Interviewer: What is the target?

Designer: A PepSY domain-containing protein from Sulfurihydrogenibium sp., possibly just one domain of it.

Interviewer: And the site?

Designer: A surface of strands, flanking helices and loops that mixes aromatic, aliphatic and charged side chains. All the structures and binding effects we discuss are computed, not measured.

Interviewer: The target sequence is: MIAQIFNNMQFKLKNLARSKFYERKIFRMAEEITKRLIANQVNYDFMFSDNAVYIEELDKSGRVVEVVKLDLNTGEYVVMDLEKYLKGGY

The starting antibody Fv, numbered sequentially along each chain, is: VH: QVQLVQSGAEVKKPGSSVKVSCKASGGSFSRTSVSWVRQAPGQGLEWMGGIVPIFDIANYAQKFQGRVTITADESSAYMELSSLRSEDTAVYYCATALPGPKSRALAYWGQGTLVTVSS VL: DIQMTQSPSTLSASVGDRVTITCRASQNVYTFVAWYQQKPGKAPNLLIYKASTLHTGVPSRFSGSGSGTEFTLTISSLQPDDLATYYCQQGNPPTTFGQGTKVEVK

Backbone model:
């Protein structure tokens, strides 16, 4: 579910990531992501690591069903292998 | 490493509100999540809610939905609990999670803020 | 919500004893379990995260194991400094804590 949402905003995220003002680009990216997740009624949670954020899509029971890792420097994302993610393989 | 300093103890009347602050000493919250956990006297730990400050998005435990508001800026997080009752007497902690995937473990804790609700 | 149930509620042991505390989750929580130590009047301290990973600075006598619904915290040789209450926590949203296990030294 969230993979398609990220695919649809990939160009915009890459564009925002090219800003030379790091703090401003991160807030702008967060605004865009949040807007689209809310508009699509997605249940989600966020986790930071160094230069990345992980966006977890949750089902109605609160279980993780899909995970995207977003690189904050490039605006590029990867859909994580869910089984490997849940078992701590990353 | 990160030091979290909370506001001082408070004595409140039933029906009032309290706002507890949590400040990252020498740092910021822009790349972390902050949780609020309370502990009534002689009782266990109870997660109230949390916020991811850069996204300005808070989540609340169902028990507190409608009474708690969690907010943050770059260096501080705030928890406001309204319509206070005597059973809200507790120590309120802020805590930040370890970075990384799948870790929601709370590594850094504030010193706690005692809120006493009495008439 | 996922319920975490700890056992025992209170444990009395001698210095040098091997101590085991169990936590059961009401649903599969994979490895997303953390353990905390709390001494009276102090904030909790993180001991173990991701079920078995020792947090930096925690003595090696502490260890954790488990996955799915059953988890254990083990103290290989109890020390006087280990007198505390121990909590487990599951990290799936919304995060929840166990009710605690008070460890007393005989």
């Amino acid at each position: 579910m969230i993979a398609q949402i990220f695919n649809n905003m990939q160009f915009k995220l890459k564009n925002l990531a090219r800003s030379k003002f790091y703090e401003r680009k991160i807030f702008r990216m967060a605004e865009e992501i949040t807007k689209r997740l809310i508009a699509n009624q997605v249940n989600y949670d966020f986790m930071f690591s160094d230069n990345a954020v992980y966006i977890e899509e949750l089902d109605k029971s609160g279980r993780v069903v899909e995970v995207v890792k977003l690189d904050l420097n490039t605006g590029e994302y990867v859909v994580m292998d869910l089984e490997k993610y849940l078992k701590g393989g990353y | 490493q990160v030091q979290l300093v909370q506001s001082g103890a408070e004595v409140k009347k039933p029906g009032s509100s309290v706002k507890v602050s949590c400040k990252a000493s020498g740092g910021s919250f822009s790349r972390t999540s902050v949780s609020w956990v309370r502990q009534a006297p002689g009782q266990g730990l109870e997660w109230m809610g949390g916020i991811v400050p850069i996204f300005d998005i808070a989540n609340y435990a169902q028990k507190f939905q409608g009474r708690v508001t969690i907010t943050a800026d770059e260096s501080s997080a705030y928890m406001e609990l309204s319509s206070l009752r005597s059973e809200d007497t507790a120590v309120y902690y802020c805590a930040t999670a370890l970075p990384g995937p799948k870790s929601r473990a709370l590594a850094y804790w504030g010193q706690g803020t005692l809120v006493t609700v009495s008439s | 919500d996922i319920q975490m149930t700890q056992s025992p509620s209170t444990l009395s042991a001698s210095v040098g004893d091997r101590v085991t505390i169990t936590c059961r989750a009401s649903q599969n929580v994979y490895t997303f379990v953390a353990w905390y130590q709390q001494k009276p009047g102090k904030a909790p301290n993180l001991l173990i995260y991701k079920a078995s990973t020792l947090h930096t600075g925690v003595p090696s006598r502490f260890s954790g194991s488990g996955s799915g619904t059953e988890f254990t915290l083990t103290i290989s040789s109890l020390q006087p400094d280990d007198l505390a209450t121990y909590y487990c926590q599951q990290g799936n949203p919304p995060t929840t804590f166990g009710q605690g296990t008070k460890v007393e030294v005989k």

How does it sit?

Designer: Heavy Val52, Ile54 and Phe55 in CDR-H2 cover a hydrophobic patch around target Phe46 and Phe48. In CDR-H3, heavy Gly100 makes a backbone-to-backbone hydrogen bond with target Phe48, and heavy Arg104 forms salt bridges with target Asp45 and Glu56. Light Tyr30 and Phe32 rest on target Leu86. Each variant is compared with the reference, the best design so far.

Interviewer: Can heavy Ser103→Arg + light Phe32→Tyr out-bind the starting reference?

Designer: No, the prediction is a tie. Heavy Ser103 only grazes target Met47, whereas arginine packs against it and pairs with Glu56. Light Tyr32 keeps target Leu86 and adds hydrogen bonds to the Tyr85 and Leu86 backbone. But heavy Pro101, Lys102 and Arg104 each lose packing, which may cancel the gains. The reference stays.

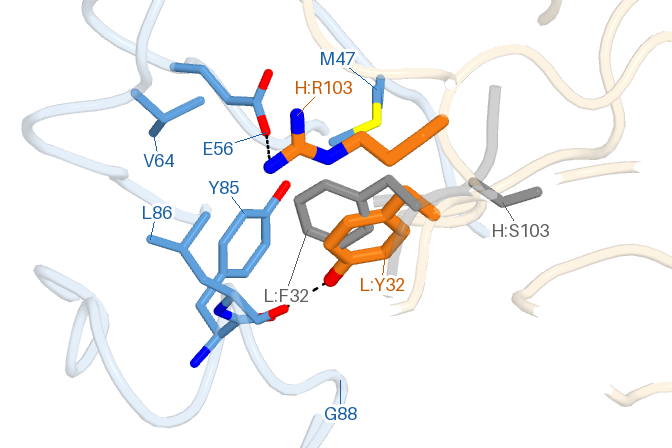
Heavy Ser103→Arg and light Phe32→Tyr near target Met47, Glu56, Tyr85 and Leu86, with old side chains gray, new ones orange and target residues blue. Each close-up shows one of several predicted models, with close polar atoms joined by dashes; the description keeps to bonds found in a majority of the models.

Interviewer: Does heavy Ser30→Asn + Lys102→Asn + Ser103→Gly increase binding, decrease it or leave it unchanged?

Designer: Predicted binding increases, making this the reference. Position 30, in CDR-H1, brushes target Phe48 either way. Position 102 trades packing on target Tyr85 for a faint touch of Met47, and Gly103 has no lasting contact. Elsewhere, light Asn28 and Tyr30 gain hydrogen bonds to target Arg63, while heavy Arg31 loses one to Tyr22. A slimmer CDR-H3 may let the antibody settle differently, but no single mutation can take the credit.

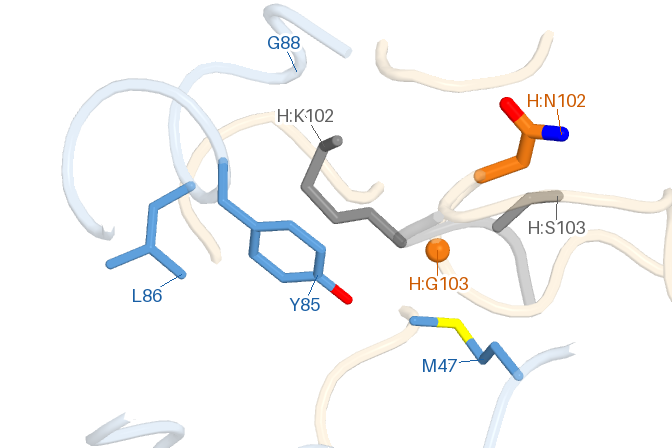
Heavy Lys102→Asn and Ser103→Gly near target Met47, Tyr85 and Leu86.

Interviewer: With heavy Arg31→Lys + heavy Asn59→Ile + light Tyr30→Ile, would the complex be more or less stable?

Designer: Much less stable in the model, with no reliable placement, so we drop it. In the reference, heavy Arg31 hydrogen-bonds to the target Asp50 backbone, heavy Asn59 lies beside Asp45, and light Tyr30 bonds to Arg63 and packs on Leu86. Isoleucine side chains cannot hydrogen-bond, and lysine lacks arginine's broad donor group. Any of these changes could be responsible.

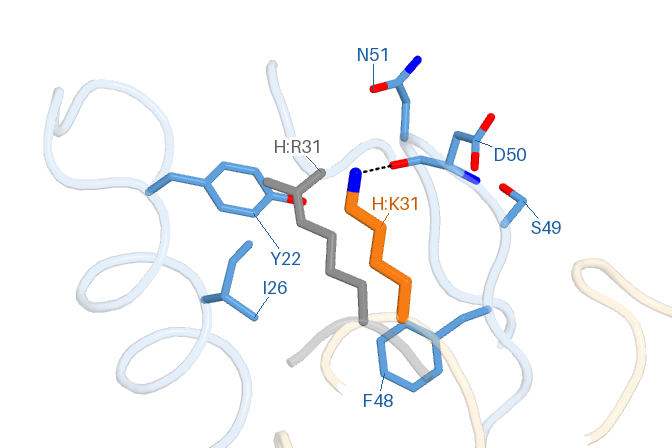
Heavy Arg31→Lys near target Tyr22, Asp50 and Asn51.

Interviewer: Would heavy Phe55→Tyr + Gly100→Asn + Asn102→Asp improve, impair or maintain binding?

Designer: It likely impairs predicted binding severely, and the reference stands. No convincing pose emerges. Heavy Phe55 nestles among target Ala30, Phe46, Phe48 and Val53, where a hydroxyl could be costly to bury. The other mutations alter the residue paired with target Phe48 and put a charge near Met47, so the cause is uncertain.

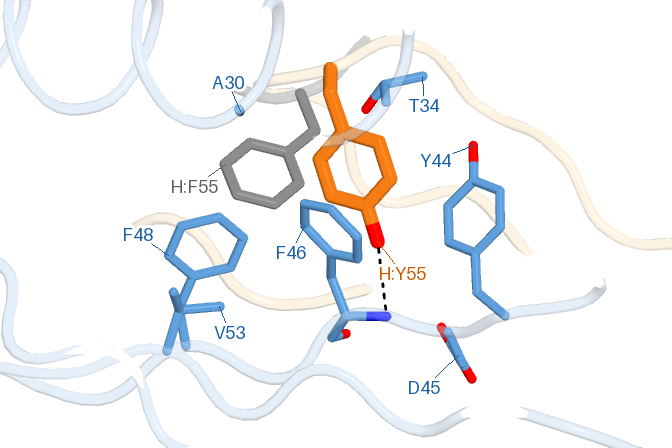
Heavy Phe55→Tyr near target Ala30, Phe46, Phe48 and Val53.

Interviewer: Is light Pro93→His tolerated without loss of affinity?

Designer: Yes, with predicted affinity about unchanged. Either ring packs on target Leu58 from CDR-L3, suggesting this contact doesn't specifically need proline. The reference keeps Pro93.

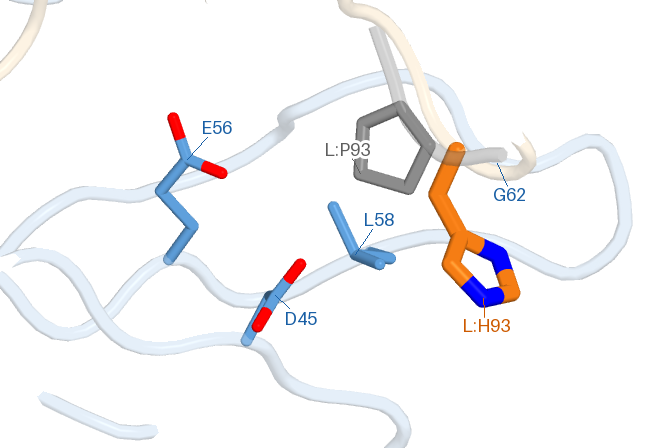
Light Pro93→His near target Leu58.

Interviewer: Does heavy Val52→Ile + Gly100→Tyr retain, exceed or fall short of the reference's binding?

Designer: It exceeds it in the prediction and becomes the reference. Heavy Ile52 covers target Phe46 and Phe48, as valine does. Heavy Tyr100 keeps the backbone bond to target Phe48, adds hydrogen bonds to Ser49 and the Tyr85 backbone, and packs against Met47, Tyr54, Tyr85, Gly88 and Tyr90. Heavy Pro101 gives up those tyrosines and rests on target Gly88. Filling that aromatic niche plausibly drives the gain, though Ile52 may contribute.

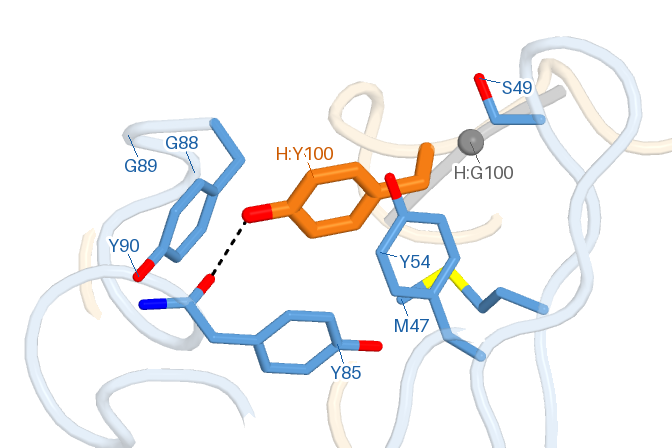
Heavy Gly100→Tyr near target Met47, Tyr54, Tyr85 and Tyr90.

Interviewer: Can heavy Pro101→Tyr out-bind that reference?

Designer: No, it is predicted to fall far short, without a dependable pose, so proline stays. Its compact ring lies against target Gly88 and restricts the CDR-H3 backbone. Tyrosine may disturb the loop's shape or simply be too bulky.

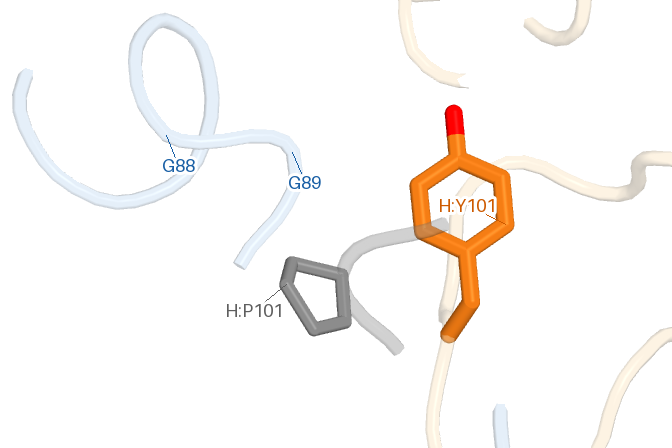
Heavy Pro101→Tyr near target Gly88 and Gly89.

Interviewer: How would you classify the effect of heavy Ser33→Phe?

Designer: Computed binding increases, and we carry it forward. This CDR-H1 serine makes no consistent contact, whereas phenylalanine reaches target Phe46. Heavy Ile52 also picks up target Val53. The ring seems to extend the hydrophobic cover, and this time the mutation stands alone.

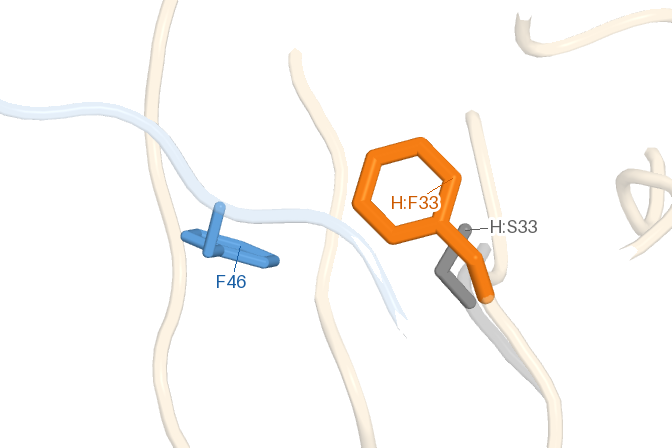
Heavy Ser33→Phe beside target Phe46.

Interviewer: What would heavy Asn30→Arg + Pro101→Tyr do to the stability of the complex?

Designer: It is predicted to be far less stable, and we discard it. Heavy Asn30 skims target Glu23, which arginine could in principle pair with, but no trustworthy pose shows that. Replacing Pro101 against target Gly88 is already damaging alone, so we learn little about Arg30.

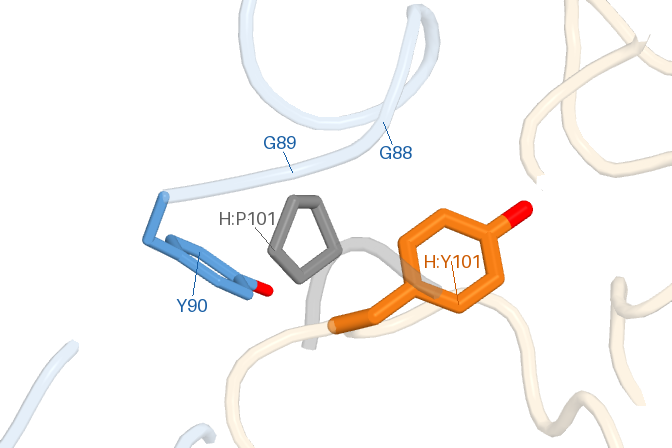
Heavy Pro101→Tyr near target Gly88, Gly89 and Tyr90.

Interviewer: What is your estimate for heavy Pro101→Tyr alone, now that heavy Phe33 is present?

Designer: It likely impairs binding badly, by the prediction. Proline's contact with target Gly88 again gives way to an unresolved pose. The extra packing from Phe33 apparently cannot compensate, and the reference holds.

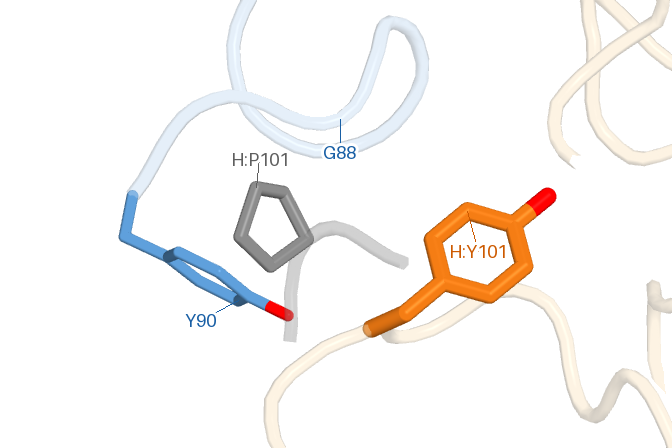
Heavy Pro101→Tyr near target Gly88 and Tyr90.

Interviewer: Is heavy Tyr100→Gly + heavy Pro101→Tyr + light Phe32→Trp tolerated?

Designer: No, predicted affinity drops sharply, and we keep the reference. Here there is a pose to read. Heavy Gly100 bonds to target Ser49 but loses the aromatic packing and the Phe48 pairing, while heavy Tyr101 scarcely reaches Met47 and Ser49. Heavy Phe33, Ile52 and Phe55 also lose contacts. Light Trp32 packs on target Tyr85 and Leu86 and bonds to the Leu86 backbone, but the CDR-H3 losses probably dominate.

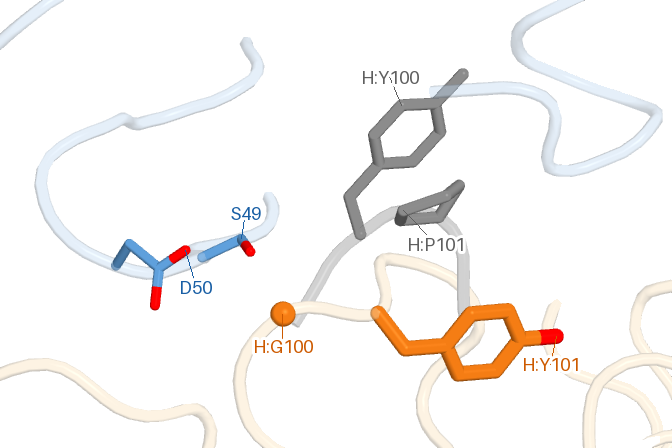
Heavy Tyr100→Gly and Pro101→Tyr near target Ser49 and Asp50, with the old binder laid onto the new pose.

Interviewer: Where does heavy Pro53→Leu + Phe55→Trp + Asn59→Leu land against the reference?

Designer: Its computed binding falls far short, with no credible pose, so none is kept. Heavy Pro53 hardly meets target Phe27 but may shape CDR-H2. Heavy Phe55 now sits among target Ile26, Ala30, Ile33, Val53, Leu70 and Leu72, where tryptophan might not fit. Leucine cannot reproduce heavy Asn59's hydrogen bonds to target Asp45 and the Tyr44 backbone. These explanations can't be separated.

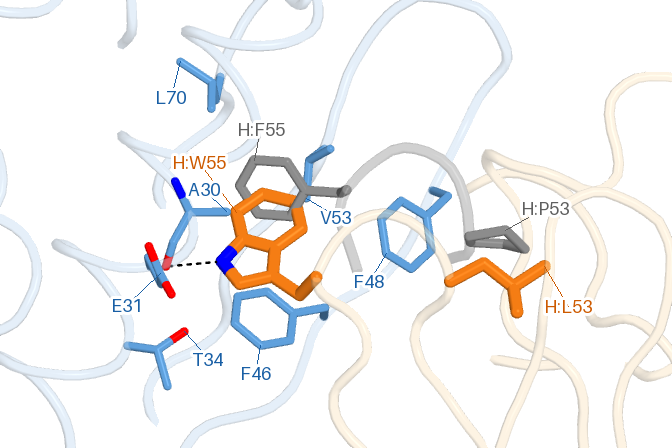
Heavy Pro53→Leu and Phe55→Trp near target Ala30, Phe46, Val53 and Leu70.

Interviewer: Can heavy Arg104→Gly beat the reference?

Designer: No, it is modelled as far weaker and has no settled pose, so arginine stays. Heavy Arg104 bridges target Asp45 and Glu56, bonds to the Phe46 backbone and lies along Met47. Glycine offers neither charge nor reach, which suggests this side chain anchors the loop.

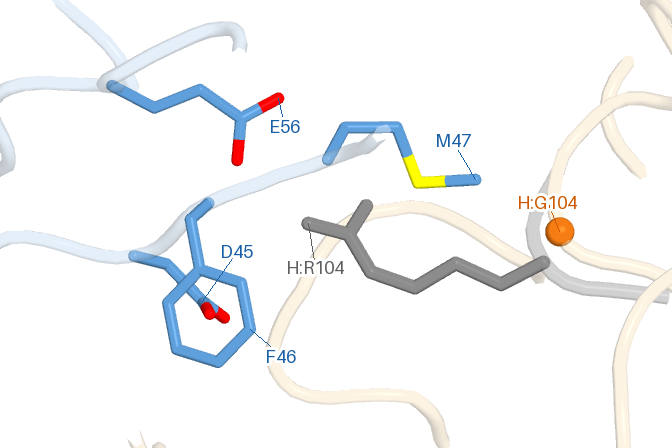
Heavy Arg104→Gly near target Asp45, Phe46, Met47 and Glu56, with the variant laid onto the earlier design's pose.

Interviewer: Is binding increased, decreased or unchanged by heavy Tyr100→Gly + Pro101→Tyr?

Designer: Greatly decreased in the prediction, leaving the reference in place. The pair removes the ring among the target's tyrosines and the proline against its Gly88, and the antibody can't be placed with confidence. Tyrosine one position along apparently cannot do the same job.

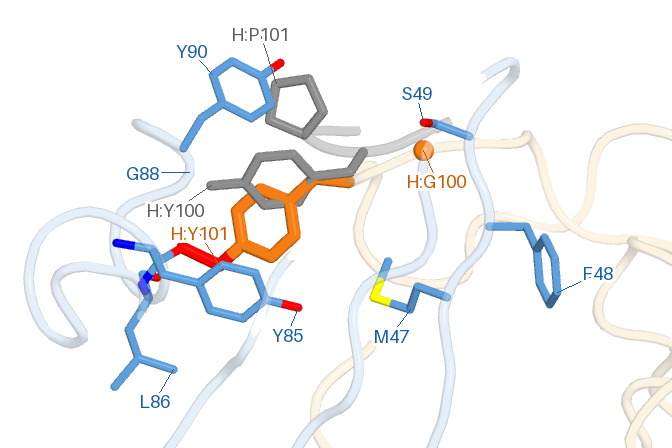
Heavy Tyr100→Gly and Pro101→Tyr near target Met47, Tyr85, Gly88 and Tyr90.

Interviewer: Would heavy Phe29→Leu + light Phe32→Trp make the complex more or less stable?

Designer: More stable, as computed, and it becomes the reference. Heavy position 29 has no regular target contact either way, so any effect there would be indirect. Light Phe32 packs on target Leu86 and Gly88, while tryptophan packs on Leu86 and Met47 and hydrogen-bonds to the Leu86 backbone. A larger ring with a donor plausibly suits this spot, although neither mutation is tested alone.

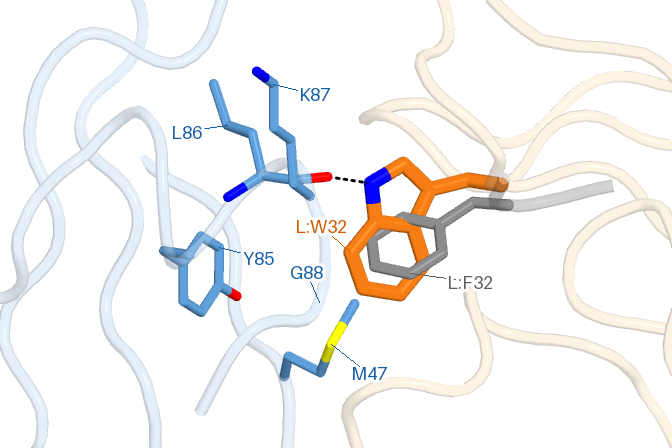
Light Phe32→Trp near target Met47, Leu86 and Gly88.

Interviewer: Which design is best overall?

Designer: That last one. It carries heavy Phe29→Leu + Ser30→Asn + Ser33→Phe + Val52→Ile + Gly100→Tyr + Lys102→Asn + Ser103→Gly, along with light Phe32→Trp. It is predicted to bind far better than the start, with moderate confidence in the interface.

Its sequence is: VH: QVQLVQSGAEVKKPGSSVKVSCKASGGSLNRTFVSWVRQAPGQGLEWMGGIIPIFDIANYAQKFQGRVTITADESSAYMELSSLRSEDTAVYYCATALPYPNGRALAYWGQGTLVTVSS VL: DIQMTQSPSTLSASVGDRVTITCRASQNVYTWVAWYQQKPGKAPNLLIYKASTLHTGVPSRFSGSGSGTEFTLTISSLQPDDLATYYCQQGNPPTTFGQGTKVEVK

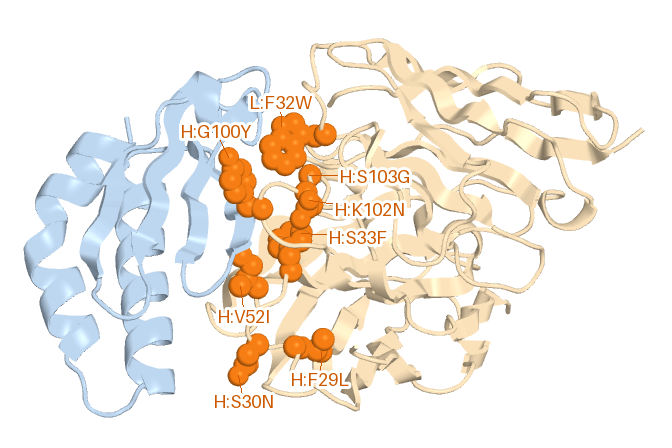
The whole final complex, with the target pale blue, the binder pale orange and side chains that differ from the start as orange spheres.

Interviewer: So what does this target want from a binder?

Designer: The predictions favor hydrophobic side chains at heavy 52, 54, 55 and 57, over target Phe46, Phe48 and the adjoining helix. Phenylalanine at heavy 33 helps too, although its Phe46 contact isn't evident in the final model. In CDR-H3 they favor Tyr100 among the target's tyrosines with its backbone paired to Phe48, compact Pro101 against Gly88, and Arg104 reaching the acidic patch at Glu56. Around the edges they favor an aromatic with a donor at light 32 by target Leu86, and hydrogen bonding from heavy Arg31 and Asn59, though that evidence comes from combined mutations.

They argue most clearly against tyrosine at heavy 101 and removing the side chain at heavy 104. More tentatively, avoid enlarging heavy Phe55 or making heavy 59 hydrophobic.